# Designing a minibinder for a Butyricimonas sigma-70 family RNA polymerase sigma factor

Target sequence: MEVCRNDDDLGFLLMRFNQRDTSAFATIYMDFFTELHVYANRLYCNTSESAADAVQEAFCYLWERHDVIFDSLTKIKAFLFVAIKNRYKNHVNHLGVRQKYKDAMERETSFVEDVLDSELATSLLEYVEYIPDPEGKVMKLYLAGLDAEEIADHMKLSIRTVYNAKSRAVGMLKKFFSLGNR

Starting binder: MRRARLRRVRRIFLEKLREFAGDPNGPERFKEALLDALFSADDEESQDMFILFLRFAVQASPELREFLRR

The predicted pose of the binder on its target:
Amino acid sequence: MEVCRNDDDLGFLLMRFNQRDTSAFATIYMDFFTELHVYANRLYCNTSESAADAVQEAFCYLWERHDVIFDSLTKIKAFLFVAIKNRYKNHVNHLGVRQKYKDAMERETSFVEDVLDSELATSLLEYVEYIPDPEGKVMKLYLAGLDAEEIADHMKLSIRTVYNAKSRAVGMLKKFFSLGNR
Amino acid sequence: MRRARLRRVRRIFLEKLREFAGDPNGPERFKEALLDALFSADDEESQDMFILFLRFAVQASPELREFLRR
Repeated sequence: MEVCRNDDDLGFLLMRFNQRDTSAFATIYMDFFTELHVYANRLYCNTSESAADAVQEAFCYLWERHDVIFDSLTKIKAFLFVAIKNRYKNHVNHLGVRQKYKDAMERETSFVEDVLDSELATSLLEYVEYIPDPEGKVMKLYLAGLDAEEIADHMKLSIRTVYNAKSRAVGMLKKFFSLGNR
Repeated sequence: MRRARLRRVRRIFLEKLREFAGDPNGPERFKEALLDALFSADDEESQDMFILFLRFAVQASPELREFLRR
């Protein structure tokens, strides 16, 4: 994932986001998700609520703020951290009280939310569990957000070995999917 | 070069996401593109494209990320 861009690219992305461009929103989602999810995992680790749901809800809340213009991507990220923390505080404060807000917050317009219900992605991830190591672990690390150099360093493998394992893992997924969907 | 390939692949992927995000049928088009990417994944560039699609779906789903952590 490329997180570093020149200033003109970042300014253009921010301007498009402030103009409600959904592709800019998707870009920001992809750029920030992993960092926010790590934070949410730390915060929600002892609760029944999913950290990923908290991050997802924070992005939904961000998108619904039509009345705010952000002047930097850093401020967008800060808004998301605060939203995640505030949701956690509300969760703790709602001990024993059901919040009916979910029905009012359901939205059918978010591309990101609709992708979440993908049986296809679920099936592919289940097939990843059948991939023997090291190929399976390489694939899981790619999906967790590491690039090939980071995977090679983490697993103490050459980068060529990581690329070869990636190729074999993808090949196995192709075969598993074909057999499983006869 | 490997870094140049990754930047090109990511740019193309983000362009596809932008197209899908603006389309009422975007979620179904994403699913079709994910399958197409899997079965087109014959070289390093196409394999990287498939991984970007799958990772996006994984990052959007708490159940899928929990599954990966096992």

Every structure and binding outcome described here is a computational prediction, not a measurement.

## Arginine 10 to leucine, alanine 41 to phenylalanine, serine 61 to glutamate

In the starting binder, loop residue Ala41 grazes target Val170 and Lys174, while Arg10 and Ser61 make no lasting contact. Do these mutations reduce predicted affinity?

Yes, sharply, and no reliable binding pose emerges. Phenylalanine may be too bulky for the loop, though any of the mutations could be responsible. The starting design remains the parent, the best design so far.

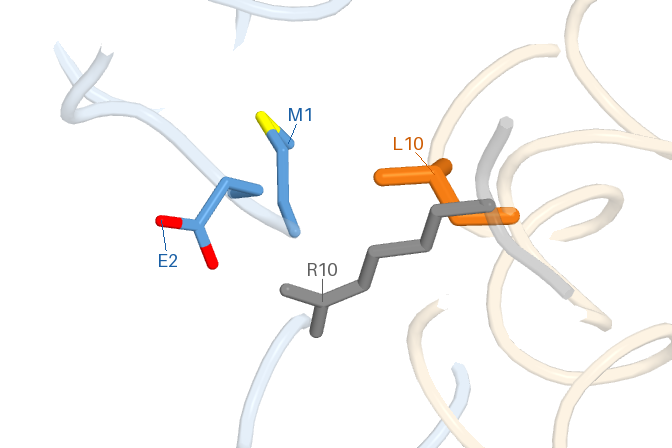
Overlay of binder arginine 10 to leucine with target Met1 and Glu2, showing the old side chain in gray, the new in orange and target residues in blue. In every panel, a dashed line is a polar contact in that particular model; the description keeps to bonds found in a majority of the models.

## Arginine 55 to leucine, alanine 60 to tryptophan

In the binder's third helix, Arg55 hydrogen-bonds to the backbone of target Tyr142 and lies against Leu143 and Gly145. Ala60 touches target Leu116. True or false: this variant should bind better than the parent.

False; predicted binding weakens, and the parent stays. The binder shifts, Leu55 retains only target Leu143, and Trp60 meets target Val112. Leucine's side chain cannot hydrogen-bond, which may matter, as may tryptophan's bulk.

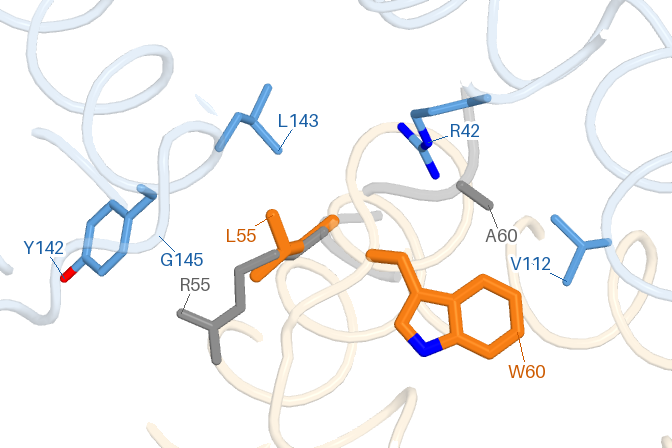
Overlay of binder arginine 55 to leucine and alanine 60 to tryptophan, with target Val112, Tyr142, Leu143 and Gly145.

## Leucine 38 to tryptophan, phenylalanine 39 to tyrosine, leucine 68 to alanine

The binder's second-helix residues Leu38 and Phe39 rest against target Lys174 and Phe177, with Leu38 also reaching Leu173. Leu68 has no regular partner. What happens to complex formation?

It is predicted to be strongly disfavored, with no dependable pose, so the variant is dropped. Larger side chains may crowd this largely hydrophobic patch, or Ala68 may loosen the binder's fold.

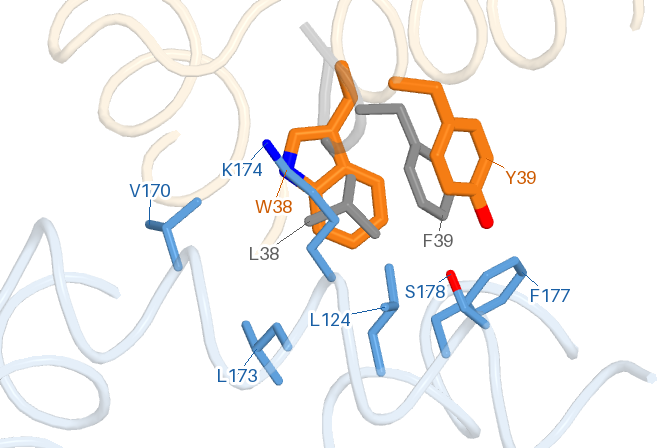
Overlay of binder leucine 38 to tryptophan and phenylalanine 39 to tyrosine, with target Leu173, Lys174 and Phe177.

## Glycine 26 to aspartate, phenylalanine 39 to arginine, leucine 64 to glycine

Binder Gly26 brushes target Phe111, Phe39 covers target Lys174 and Phe177, and Leu64 makes no consistent contact. Does this variant lower affinity?

Yes, the prediction is weaker, and the parent is kept. In a shifted pose, Asp26 leaves the target, Gly64 skims target Leu125, and Arg39 only grazes target Lys174. Arginine probably suits that site poorly, trading a hydrophobic ring for a like charge beside lysine. Glycine may also destabilize the fourth helix.

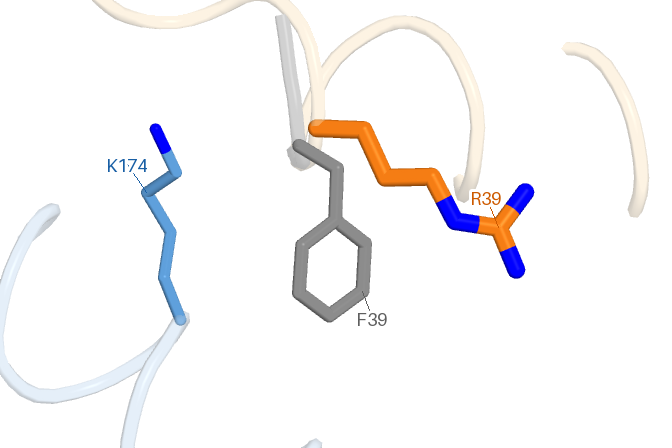
Overlay of binder phenylalanine 39 to arginine with target Lys174.

## Alanine 41 to glutamate, alanine 57 to glutamine

Both binder alanines touch the target lightly, Ala41 at Val170 and Lys174, and Ala57 at Val115 and Ala121. True or false: these mutations should favor binding.

False; modelled binding is far poorer, no trustworthy pose appears, and neither mutation is kept. Long polar side chains may not fit these mostly nonpolar spots.

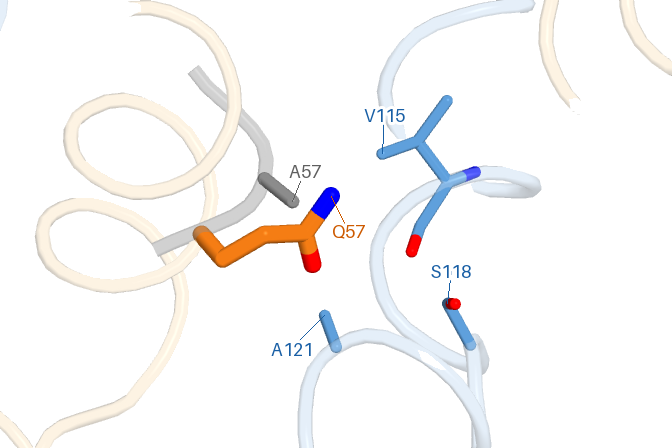
Overlay of binder alanine 57 to glutamine with target Val115, Ser118 and Ala121.

## Glutamate 44 to leucine, leucine 64 to isoleucine, phenylalanine 67 to asparagine

Binder Glu44 leans on target Tyr163 and forms a salt bridge with Lys166. Leu64 and Phe67 lack stable target contacts. How does complex formation respond?

It is predicted to be about unchanged, so the parent stands. Leu44 keeps target Tyr163, but the salt bridge goes. As the pose moves, binder Arg2 loses target Tyr163 and binder Arg3 loses its bridge to target Glu149. These charge pairs appear dispensable.

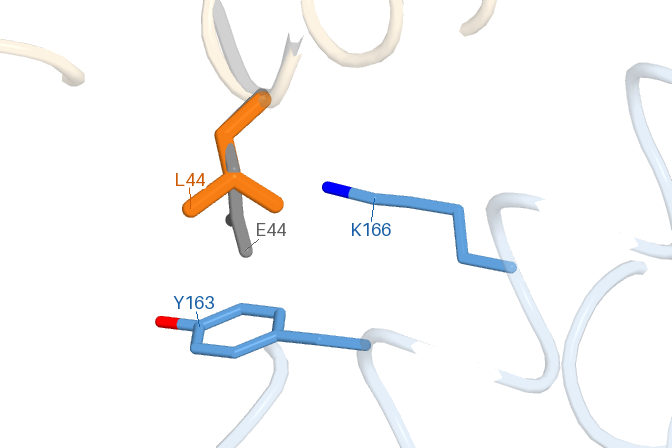
Overlay of binder glutamate 44 to leucine with target Tyr163 and Lys166.

## Phenylalanine 20 to arginine, proline 27 to arginine

Binder Phe20 and Pro27 both sit against target Phe111, and Pro27 also meets Asp114. Do the arginines reduce affinity?

Yes, predicted affinity falls steeply, and the variant is discarded. Arg20 still contacts target Phe111, but Arg27 merely skims target Asp114, Val115 and Asp117. The binder shifts, and its Leu38 loses target Leu173. Long, charged side chains may suit the area around the target's aromatic ring poorly.

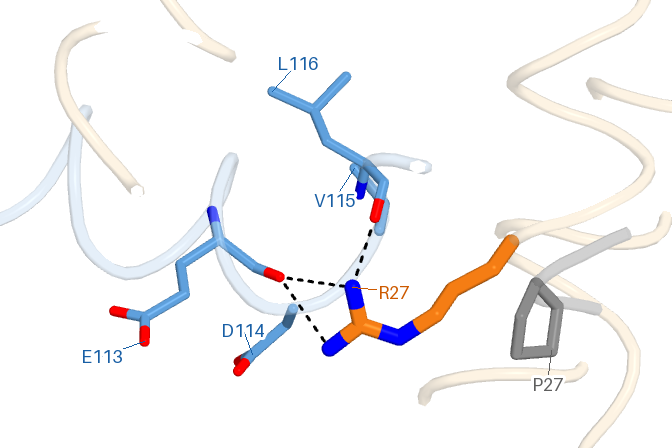
Overlay of binder proline 27 to arginine with target Glu113, Asp114, Val115 and Leu116.

## Leucine 54 to lysine, glutamine 59 to aspartate, arginine 65 to valine

Binder Leu54, in the third helix, nestles against target Leu124 and Leu143. Gln59 and Arg65 just reach target Met1 and Phe33, respectively. True or false: this variant should improve binding.

False; binding is predicted to be much worse, without a credible pose, and the parent remains. Burying lysine's charge among leucines is the likeliest cause, although it is not tested alone.

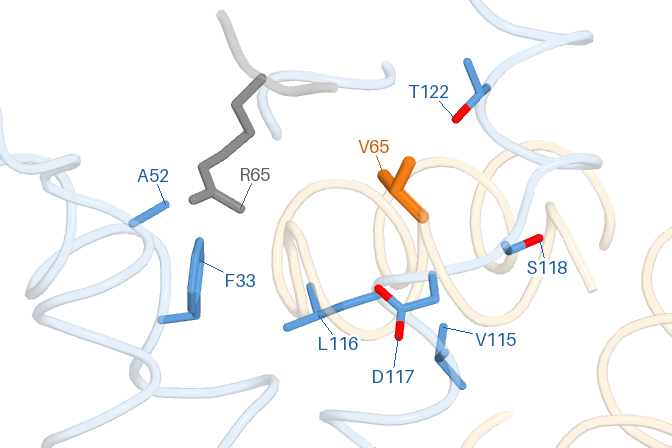
Overlay of binder arginine 65 to valine with target Phe33, Val115, Leu116 and Thr122.

## Arginine 18 to tyrosine, aspartate 42 to glutamine, alanine 57 to valine

Binder Arg18 has no steady partner, Asp42 forms a salt bridge with target Lys174, and Ala57 brushes target Val115 and Ala121. What is the effect on complex formation?

Little change is predicted, and the parent is retained. Gln42 loses the bridge, Val57 settles against target Ala121, and binder Leu54 slides from target Leu124 to Leu125. Either the added packing offsets the lost bridge or neither matters much.

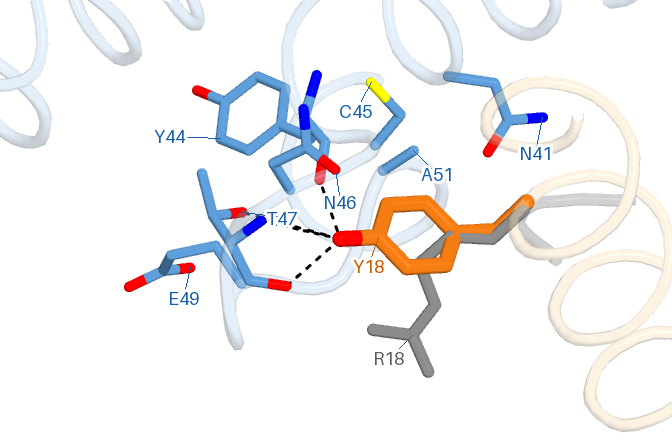
Overlay of binder arginine 18 to tyrosine with target Asn41, Tyr44, Cys45 and Asn46.

## Glutamine 47 to glutamate, alanine 60 to proline

Binder Gln47 contacts target Lys166, Ser167 and Val170, hydrogen-bonding to the serine. Ala60 touches target Leu116. Do these mutations cost affinity?

No, predicted affinity is about the same, and the parent continues. Glu47 keeps the hydrogen bond and bridges to target Lys166, while Pro60 holds target Leu116. However, the pose shifts, binder Asp42 loses target Lys174 and binder Leu38 loses target Phe177, so gains and losses may cancel.

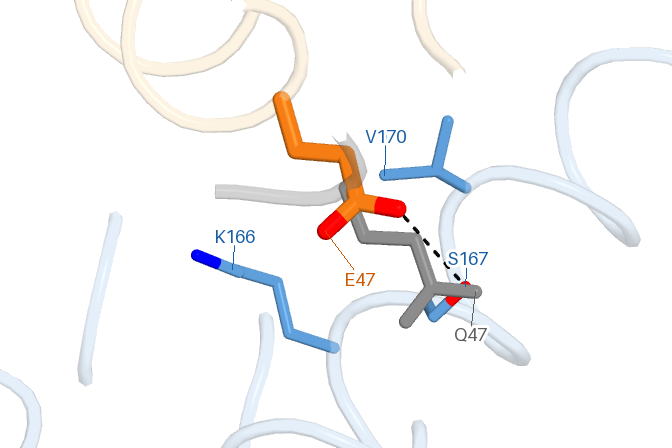
Binder glutamine 47 to glutamate with target Lys166, Ser167 and Val170.

## Arginine 10 to aspartate, alanine 21 to valine, phenylalanine 56 to methionine

Binder Ala21 and Phe56 both contact target Phe111, and Phe56 also meets Val115. Arg10 has no persistent contact. True or false: this variant should strengthen binding.

False; computed binding declines, and it is set aside. In the altered pose, Val21 touches target Arg107 and Phe111, but Met56 only grazes target Val112. Losing the aromatic packing could outweigh valine's gain.

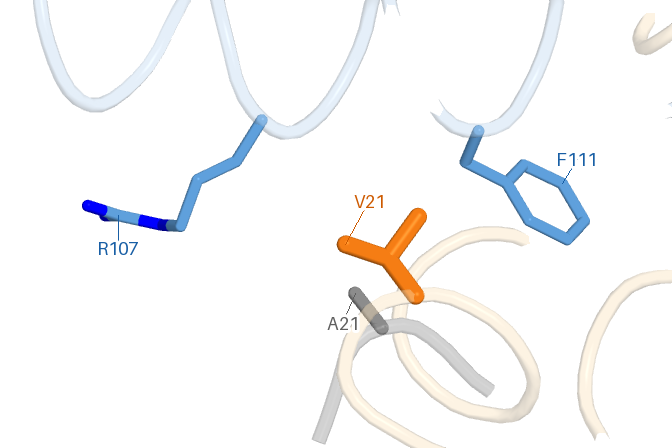
Overlay of binder alanine 21 to valine with target Arg107 and Phe111.

## Leucine 54 to phenylalanine, glutamate 63 to arginine

Binder Leu54 lies against target Leu124 and Leu143, while Glu63, in the fourth helix, has no regular partner. How does complex formation fare?

It is predicted to be favored, and this variant becomes the parent. With the binder repositioned, Phe54 keeps both leucines and adds target Leu125, Val128 and Met139. Arg63 rests on target Leu125 and forms a salt bridge with Glu126. The ring probably fills the hydrophobic pocket better, and the reversed charge complements an acidic neighbor, but their contributions cannot be separated.

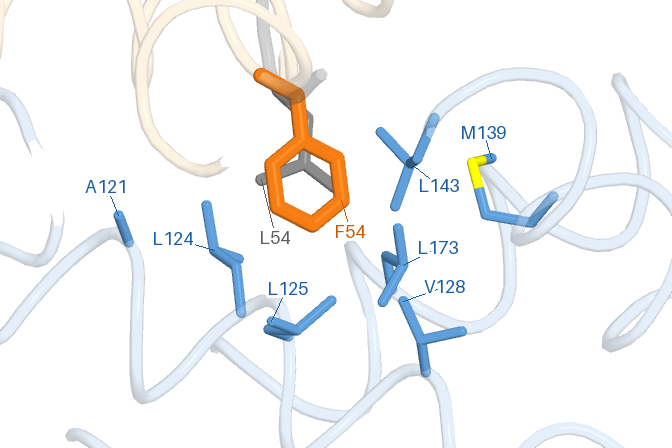
Binder leucine 54 to phenylalanine with target Leu124, Leu125, Val128, Met139 and Leu143.

## Arginine 3 to isoleucine, aspartate 42 to glycine, arginine 63 to lysine

In the new parent, Arg3 lacks a lasting contact, Asp42 pairs with target Lys174, and Arg63 engages target Leu125 and Glu126. Do these mutations weaken affinity?

Yes, predicted affinity drops greatly and no reliable pose is found, so the parent stays. The contacts do not readily explain this, since lysine keeps the charge and the Asp42 bridge was lost earlier at little cost. Glycine may make the loop too flexible.

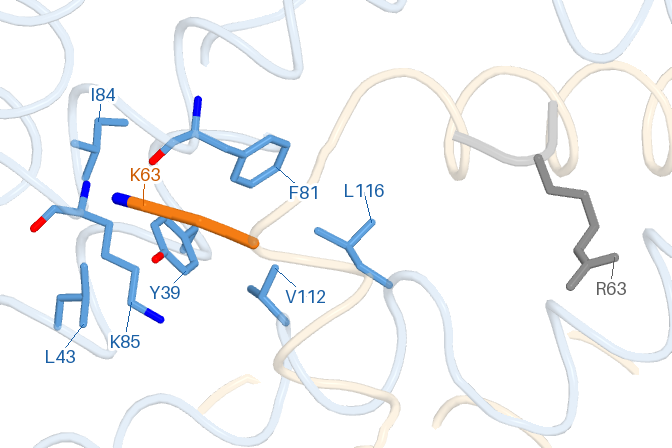
Overlay of binder arginine 63 to lysine with target Tyr39, Leu43, Phe81 and Ile84.

## Glycine 26 to proline, proline 27 to glycine, phenylalanine 67 to methionine

Binder Gly26 skims target Phe111, and Pro27 contacts Phe111 and Asp114. Phe67 now lies against target Leu125, Glu129 and Lys140. True or false: this variant should bind better than its parent.

True; predicted binding improves, making it the new parent. Pro26 takes over target Phe111, Gly27 brushes target Asp114, and Met67 keeps only target Leu125. The pose adjusts: binder Phe50 gains target Leu124, Gln59 hydrogen-bonds to the backbone of target Leu143, and Arg63 trades its packing for a hydrogen bond to target Thr122. The gain may come from this reseating, with no single mutation clearly responsible.

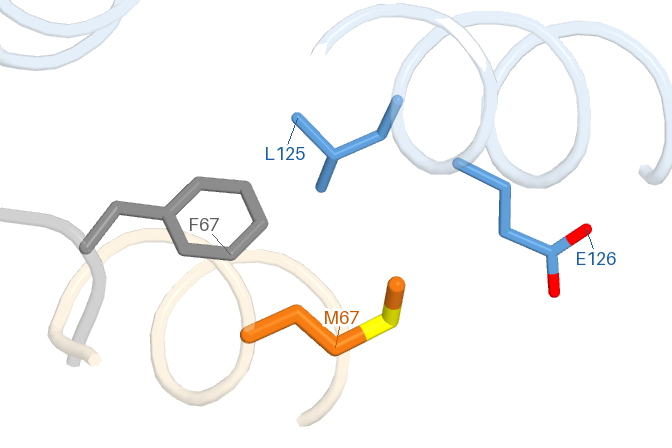
Overlay of binder phenylalanine 67 to methionine with target Leu125 and Glu126.

## Glycine 22 to alanine, alanine 60 to asparagine

Binder Gly22 makes no consistent contact, and Ala60 lightly touches target Val112 and Leu116. What happens to complex formation?

It is predicted to be essentially unaffected, and neither mutation is adopted. Ala22 stays free, while Asn60 sits more firmly against the same target residues. A polar amide probably gains little from nonpolar neighbors.

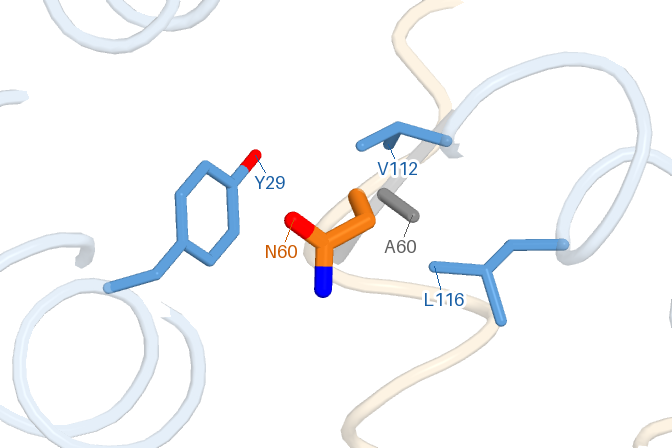
Overlay of binder alanine 60 to asparagine with target Tyr29, Val112 and Leu116.

## The resulting design

The best design carries Pro26, Gly27, Phe54, Arg63 and Met67. It is predicted to bind far better than the starting binder, with a confidently modelled interface.

Final binder: MRRARLRRVRRIFLEKLREFAGDPNPGERFKEALLDALFSADDEESQDMFILFFRFAVQASPRLREMLRR

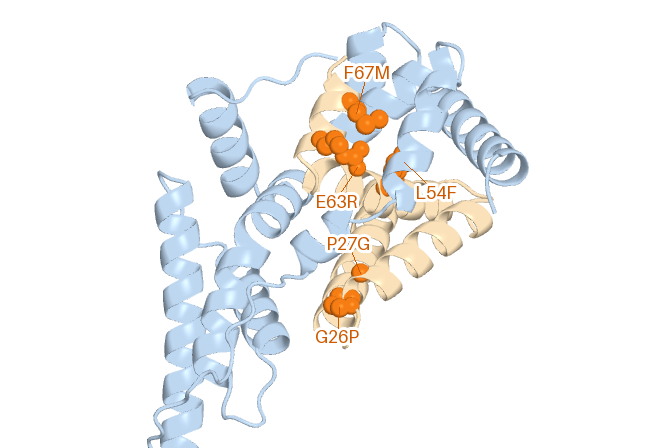
The final complex, with the target pale blue, the binder pale orange and side chains that differ from the start as orange spheres.

## What this target wants

The predictions favor a hydrophobic center. Binder Phe54 fills the pocket formed by target Leu124, Leu125, Val128, Met139 and Leu143, supported by nonpolar binder residues at 34, 50, 51, 58, 64, 67 and 68. Binder Leu35, Leu38 and Phe39 cover the patch at target Lys174 and Phe177, while Pro26 meets target Phe111.

Around this center, they favor hydrogen-bonding side chains: binder Gln47 for target Ser167, Arg55 and Gln59 for the target backbone at Gly145 and Leu143, and Arg63 for target Thr122. Binder Arg2, Asp42 and Asp48 pair with target Glu149, Lys174 and Lys166, respectively, though some salt bridges can be lost at little predicted cost.

Because mutations always come in groups, the cautions are inferences. The predictions argue against charge at binder positions 20, 27, 39 and 54, extra bulk at 38 and 41, a long polar side chain at 57, and removing the aromatic ring at 56 or the hydrogen-bond donor at 55.